Side-chain substitutions in a nanobody designed against a four-helix bundle protein

A helical surface that mixes charged, polar and aliphatic side chains poses an awkward chemical problem: a binder must cover the nonpolar patches without stranding the polar groups between them. This was the task set for a nanobody against one face of a four-helix bundle protein, of which the sequence used may be a single domain. All structures and binding outcomes here were predicted by computer, not measured.

Target sequence: MKSFRDLNIWKNAIKLVKLIYEITQTFPNSEIYGLTSQIRRAAVSVPSNIAEGHIRRHTAEFKQFLFIALGSLAELETQITISNELGYVNKDSKETVIQTIVVLSKQIRSLISKLTPNPQPLTPKI

Starting nanobody sequence: EVQLVESGGGLVQAGGSLRLSCAASGSVTNIAAKGWYRQAPGKQRVVVASIFSGGDTMYSNSVKGRFTISRDNAKNTVYLQMNSLKPEDTAVYYCWLIRVSGIAYWGQGTQVTVSS

Folding the sequences together gives this model.
Amino acid sequence: MKSFRDLNIWKNAIKLVKLIYEITQTFPNSEIYGLTSQIRRAAVSVPSNIAEGHIRRHTAEFKQFLFIALGSLAELETQITISNELGYVNKDSKETVIQTIVVLSKQIRSLISKLTPNPQPLTPKI
Amino acid sequence: EVQLVESGGGLVQAGGSLRLSCAASGSVTNIAAKGWYRQAPGKQRVVVASIFSGGDTMYSNSVKGRFTISRDNAKNTVYLQMNSLKPEDTAVYYCWLIRVSGIAYWGQGTQVTVSS
Repeated sequence: MKSFRDLNIWKNAIKLVKLIYEITQTFPNSEIYGLTSQIRRAAVSVPSNIAEGHIRRHTAEFKQFLFIALGSLAELETQITISNELGYVNKDSKETVIQTIVVLSKQIRSLISKLTPNPQPLTPKI
Repeated sequence: EVQLVESGGGLVQAGGSLRLSCAASGSVTNIAAKGWYRQAPGKQRVVVASIFSGGDTMYSNSVKGRFTISRDNAKNTVYLQMNSLKPEDTAVYYCWLIRVSGIAYWGQGTQVTVSS
């Protein structure tokens, strides 16, 4: 049985957490219990949910936790955008960090696709 | 101030290789991450490779296994070794770095053209 520690998405999520902690070190002290805390919590949730889902016995549970991790990545993207609007990170940093999030999101979605038996194409209902 | 200068681009046949270099000058301290993004004509910029402060790397799915990012901290230089090049890799390649302060810098770009 492979450990979640062998998953590239888990390893990459840990790298993203480190990046987020490093770039938020210079946020104003007034944000310690505000945006800084919230953004770090969202970042940590990504690898945490990947690991928890992998430990579960059923593929459907693993997939559900991977969707929760994607939700945490969307929250993180929102918080990086807010950080730029408040002047805590510049435009180039916001774009670079968001594109790093996009790389990880695509990797997670690729795994979800492999876990979905008999997937159907998305067809909007009229 | 940090200035980034890319080099090593050019024209190459499909299946070929190129090595891009990015030299950083100015005050290059407290770097959280470095990397490369590319922009093809009419498309958005996308990050293709990153190297983090601890030396760990991350690649987009489109280049993983073909591209290798590395660095030489003594020369303040980051590299992108591009192997098994495809026409889809045709783009302007920009290096970037991001400081712990949350300030990022981008280079001017170098053209890579892969002919079939």

Residues were numbered sequentially along each chain, not by an antibody convention. The nanobody's CDR2 lay against target residues from Asn12 to Glu22 and reached across to Thr100, Val103 and Gln107. CDR3 met Glu22, Gln25, Thr26 and the stretch from Asn90 to Thr96, assisted by the framework. Each round made substitutions in the parent, the best nanobody so far, and was compared with it.

Round 1 changed serine 50 to valine and aspartate 56 to glutamate in CDR2, and isoleucine 103 to threonine in CDR3. Binding was predicted to weaken greatly. In the parent, Ser50 had grazed target Thr100, Asp56 had rested against target Lys15, and Ile103 against target Asn90. The variant had no reliable pose, and the loss could not be assigned to any one substitution.

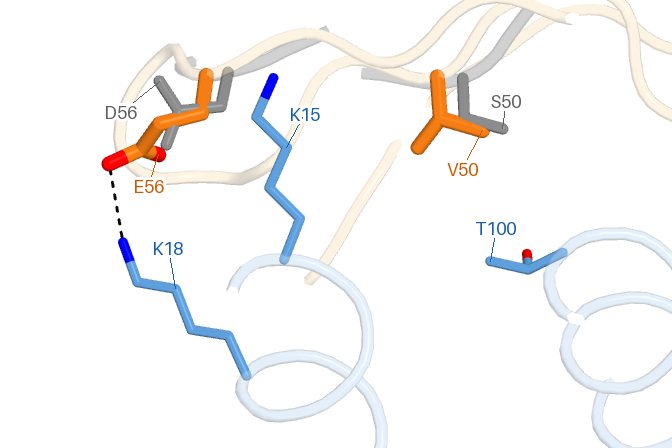
Aspartate 56 to glutamate and serine 50 to valine near target Lys15, Lys18 and Thr100, with old side chains gray, new ones orange and target residues blue. Dashes in these pictures mark polar contacts in a single prediction; the text goes by what most predictions agree on, which may be fewer bonds.

In round 2, tyrosine 59 to leucine in CDR2 was predicted to be beneficial. Both residues hydrogen-bonded to target Gln107 through their backbone, so the contacts did not explain the gain, although the aromatic ring was evidently dispensable. The leucine variant became the parent.

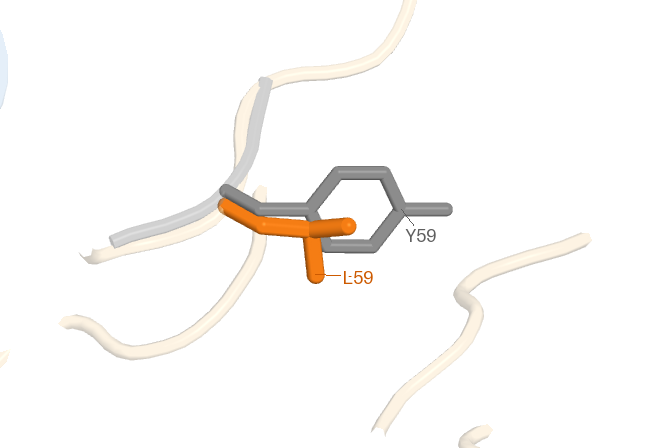
Tyrosine 59 to leucine, with no target residue near enough to be drawn.

Round 3 combined phenylalanine 52 to valine and serine 53 to asparagine in CDR2 with isoleucine 98 to phenylalanine in CDR3. It came out far behind in the prediction, with no dependable pose. Phe52 had covered target Lys15 and Leu19, Ser53 had hydrogen-bonded to target Glu22, and Ile98 had packed against target Thr96. Removing one ring may have uncovered nonpolar surface while adding another crowded the helices, but these effects were not separated.

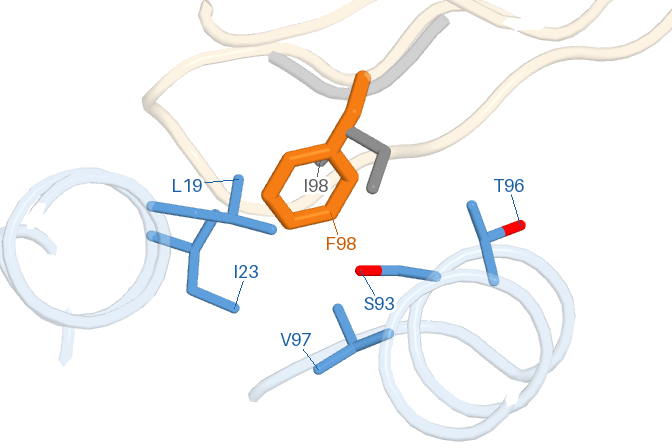
Isoleucine 98 to phenylalanine, laid onto the parent's pose, with target Leu19, Ile23, Ser93, Thr96 and Val97.

Serine 53 to arginine, alone in CDR2 in round 4, was predicted to be about neutral. The serine's hydrogen bond to target Glu22 gave way to packing and a salt bridge with the same residue. The cost of desolvating the charges and ordering a flexible side chain may have offset the attraction. The parent was retained.

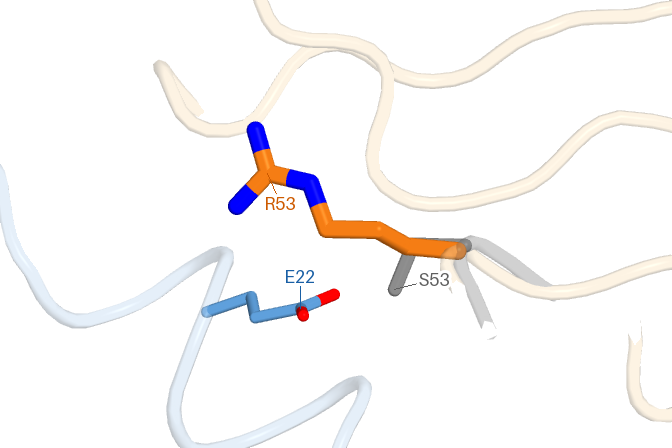
Serine 53 to arginine beside target Glu22.

With threonine 57 to isoleucine in CDR2, round 5, the modelled interaction became much weaker. Thr57 had made a backbone hydrogen bond to target Lys15, which isoleucine could in principle also make, yet no convincing pose emerged. The threonine's hydroxyl or smaller size may have helped position this backbone.

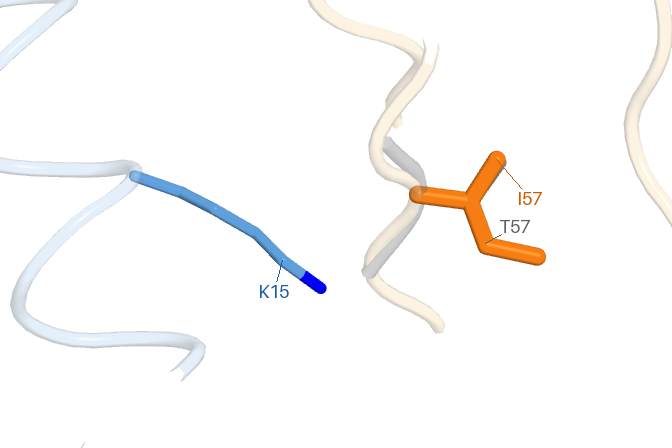
Threonine 57 to isoleucine, laid onto the parent's pose, near target Lys15.

Round 6 paired leucine 59 to aspartate in CDR2 with isoleucine 103 to serine in CDR3, and was predicted to be strongly deleterious. The parent's backbone bond from Leu59 to target Gln107 and its packing of Ile103 on target Asn90 could not be followed, because the variant's placement was uncertain. Both substitutions traded a hydrophobic side chain for a small polar one, and either could have been responsible.

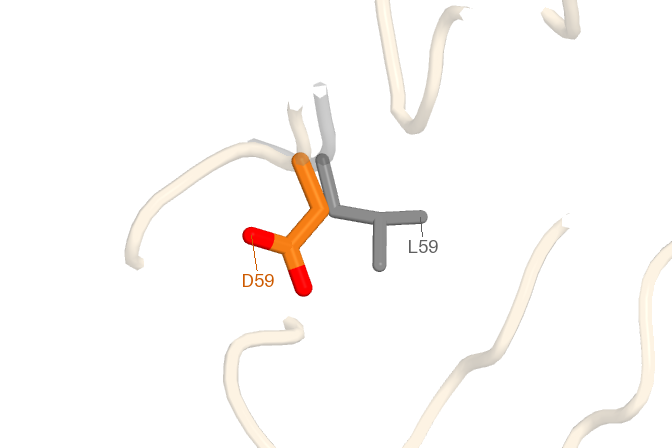
Leucine 59 to aspartate, with no target residue within drawing range.

In round 7, methionine 58 to threonine in CDR2 was predicted to weaken binding severely, leaving no well-defined complex. Met58 had touched target Asn12 on one helix and target Thr100 and Val103 on another. A short, branched side chain probably could not span that gap as the long, flexible methionine did.

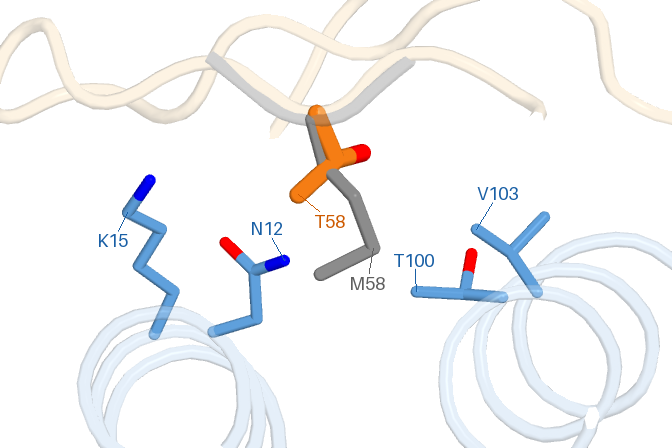
Methionine 58 to threonine, laid onto the parent's pose, with target Asn12, Lys15, Thr100 and Val103.

Round 8 introduced alanine 33 to glycine in CDR1 and valine 100 to alanine in CDR3, and came out behind in the prediction. Position 33 lost its faint contact with target Leu19. Whereas Val100 had packed against target Glu22, alanine only brushed that residue, Ile23 and Thr26. Both substitutions removed carbon from the interface, which plausibly loosened the fit.

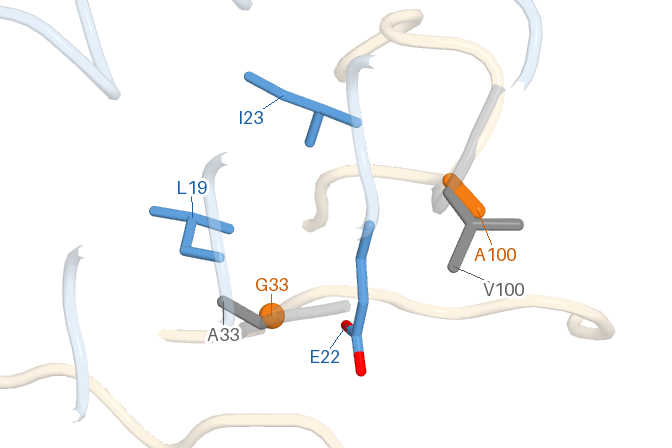
Valine 100 to alanine and alanine 33 to glycine near target Leu19, Glu22 and Ile23.

Round 9 changed arginine 99 to lysine and serine 101 to asparagine, both in CDR3, and the modelled interaction grew stronger. Lysine, like arginine, made only glancing contact with target Ile23. The backbone hydrogen bond from Ser101 to target Thr26 was replaced by light contact with Thr26 and Tyr88. These contacts offered no clear reason for the gain. Both substitutions were carried forward.

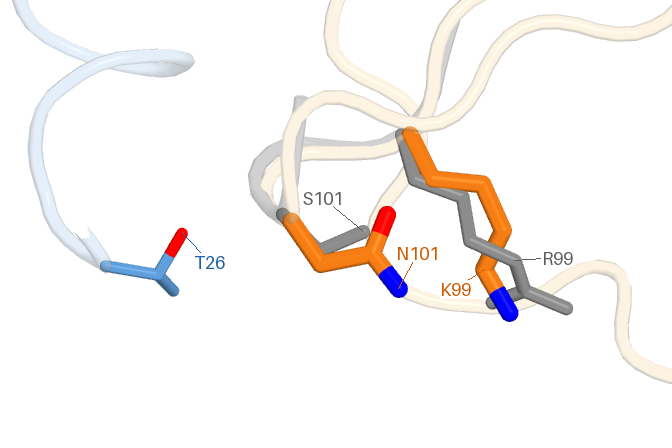
Serine 101 to asparagine and arginine 99 to lysine, with target Thr26.

In round 10, phenylalanine 52 to glutamine and threonine 57 to aspartate in CDR2 accompanied alanine 104 to asparagine in CDR3. The set was predicted to be highly deleterious and gave no credible pose. It removed the ring over target Lys15 and Leu19 and altered the residue whose backbone bonded to Lys15. It also enlarged Ala104, which had sat against target Asp92 and Ser93 while its backbone bonded to Asn90. Any of these could have disturbed the fit.

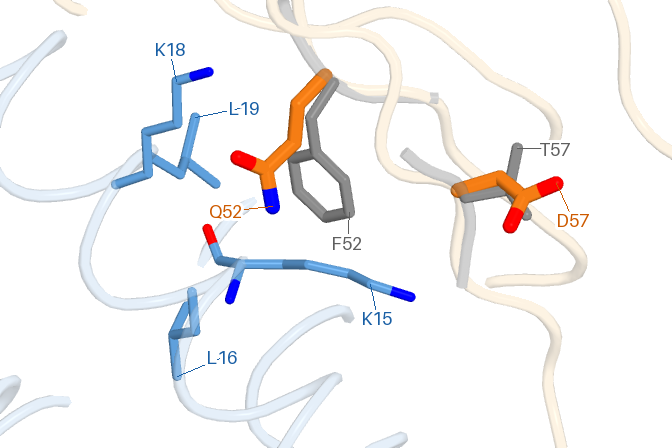
Phenylalanine 52 to glutamine and threonine 57 to aspartate, laid onto the parent's pose, with target Lys15, Leu16, Lys18 and Leu19.

Isoleucine 98 to leucine in CDR3, round 11, was predicted to weaken binding. The side chain's packing shifted from target Thr96 to target Ile23 and Ser93. Because the two residues are isomers, shape probably mattered here as well as hydrophobicity.

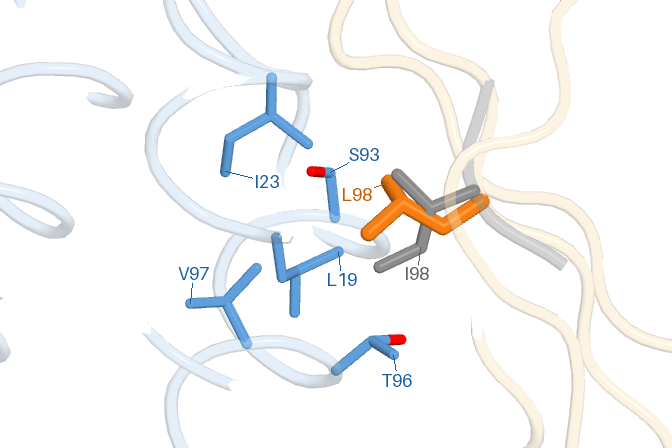
Isoleucine 98 to leucine among target Leu19, Ile23, Ser93, Thr96 and Val97.

Round 12 brought together alanine 32 to histidine in CDR1, threonine 57 to histidine in CDR2 and isoleucine 103 to leucine in CDR3. The variant fell far behind in the prediction and could not be placed reliably. The original residues had contacted target Glu22, Lys15 and Asn90, respectively. An imidazole may have been too bulky where alanine had fitted, although position 57 had already proved sensitive by itself.

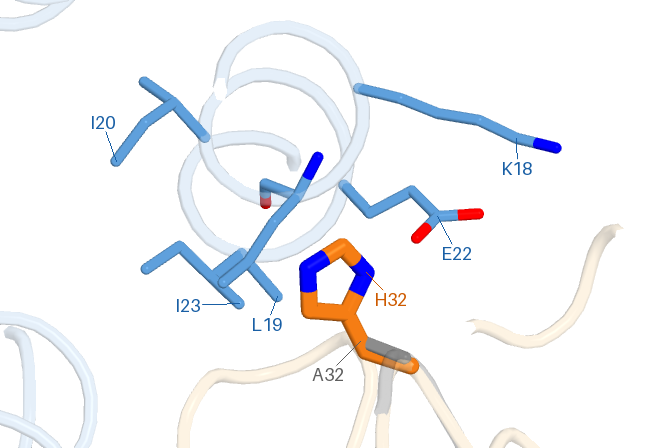
Alanine 32 to histidine, laid onto the parent's pose, near target Lys18, Leu19, Glu22 and Ile23.

Round 13 combined asparagine 30 to glycine in CDR1, serine 53 to arginine in CDR2 and valine 100 to threonine in CDR3. Together they were predicted to strengthen binding. Position 30 had no persistent target contact before or after. Arg53 again replaced the serine's hydrogen bond with packing and a salt bridge to target Glu22, and threonine, similar in shape to valine, kept the packing on that glutamate. Since arginine alone had been about neutral in an earlier parent, the gain could not be credited to the salt bridge. All three entered the parent.

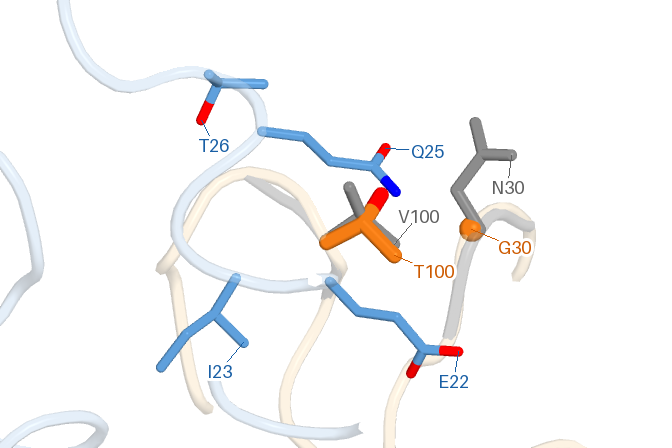
Valine 100 to threonine and asparagine 30 to glycine, with target Glu22, Ile23, Gln25 and Thr26.

In round 14, isoleucine 98 to threonine in CDR3 made the modelled interaction far weaker. Packing on target Thr96 became a hydrogen bond, and the backbone of nanobody Arg45 gained a bond to target Gln99. However, nanobody Trp106 lost its hydrogen bond to Thr96, and Ala32 lost contact with target Glu22. The smaller, polar side chain apparently let the interface shift, and the new bonds did not compensate.

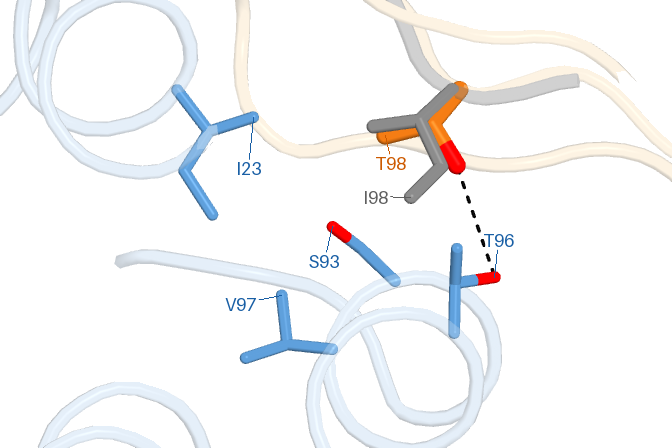
Isoleucine 98 to threonine among target Ile23, Ser93, Thr96 and Val97.

Aspartate 56 to tryptophan in CDR2, round 15, was predicted to weaken binding sharply. Tryptophan still lay against target Lys15, and the backbone of nanobody Arg53 gained a hydrogen bond to target Lys18, but framework Val47 lost contact with target Val103. Removing a negative charge near these lysines and adding a bulky ring may both have contributed.

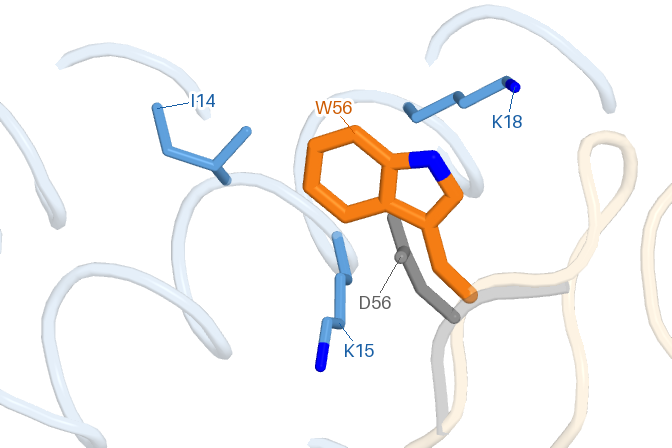
Aspartate 56 to tryptophan near target Ile14, Lys15 and Lys18.

Round 16 changed aspartate 56 to asparagine in CDR2, with isoleucine 98 to asparagine and threonine 100 to arginine in CDR3. It came out far behind in the prediction, without a trustworthy pose. The replaced residues had packed against target Lys15, Thr96 and Glu22, respectively. A polar residue at position 98 may have been enough, as in round 14, but the others were not tested alone.

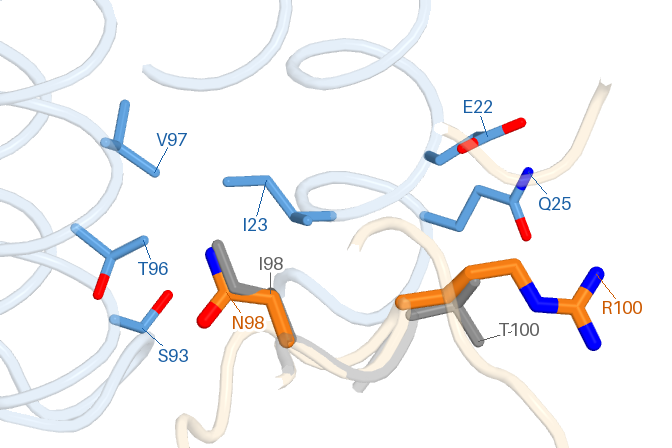
Isoleucine 98 to asparagine and threonine 100 to arginine, laid onto the parent's pose, near target Glu22, Ile23, Gln25 and Thr96.

In round 17, methionine 58 to isoleucine in CDR2 and threonine 100 to histidine in CDR3 were together predicted to be strongly deleterious. Histidine kept the packing on target Glu22 and added a hydrogen bond to Gln25. Isoleucine touched target Asn12 and Lys15 but no longer reached target Thr100 or Val103. This agreed with round 7 in suggesting a need for reach at position 58, although the histidine could not be excluded as a cause.

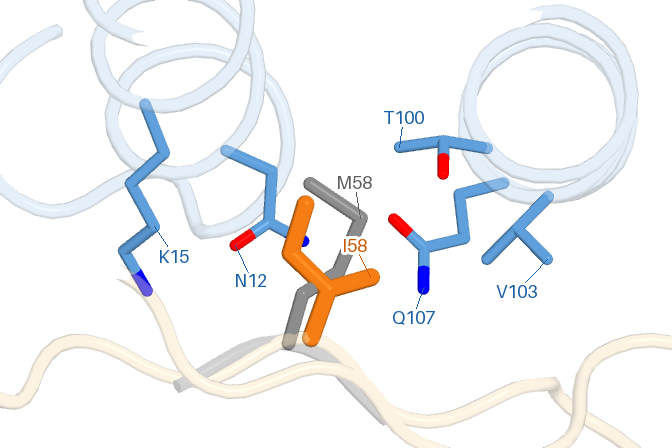
Methionine 58 to isoleucine with target Asn12, Lys15, Thr100, Val103 and Gln107.

The best design overall was that of round 13, which carried Gly30, Arg53, Leu59, Lys99, Thr100 and Asn101. It had a confidently modelled interface and was predicted to bind far more strongly than the starting nanobody.

Final nanobody sequence: EVQLVESGGGLVQAGGSLRLSCAASGSVTGIAAKGWYRQAPGKQRVVVASIFRGGDTMLSNSVKGRFTISRDNAKNTVYLQMNSLKPEDTAVYYCWLIKTNGIAYWGQGTQVTVSS

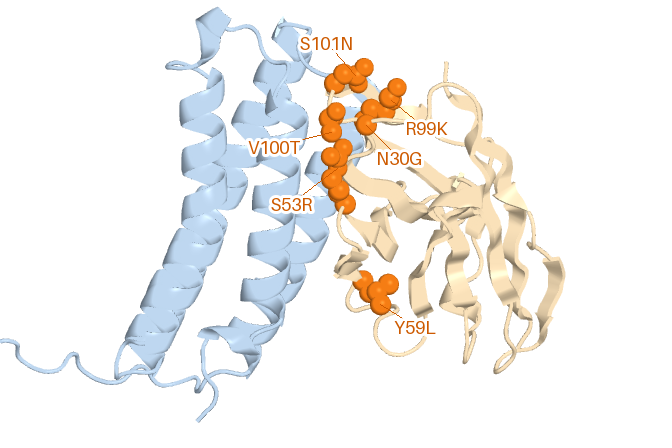
The final complex, with the target pale blue, the nanobody pale orange and side chains that differed from the start as orange spheres.

Against this target, the predictions favored a long, flexible methionine at nanobody position 58, bridging target Asn12, Thr100 and Val103, and isoleucine at 98 against target Thr96. Beside target Lys15 they favored aspartate at 56 and threonine at 57. Leucine was preferred to tyrosine at 59, while target Glu22 accommodated serine or arginine at 53 and valine or threonine at 100.

Less direct evidence supported keeping nanobody Phe52 over target Lys15 and Leu19, the small Ala32 against Glu22, and Ile103 and Ala104 around Asn90 to Ser93, since these were only changed in combinations. Framework Tyr37, Val47 and Trp106, never varied, lined the target helix from Asp92 to Val103. The predictions argued against short, branched residues at 58, a polar or differently shaped residue at 98, a bulky ring at 56, isoleucine at 57, and trading close packing for additional hydrogen bonds.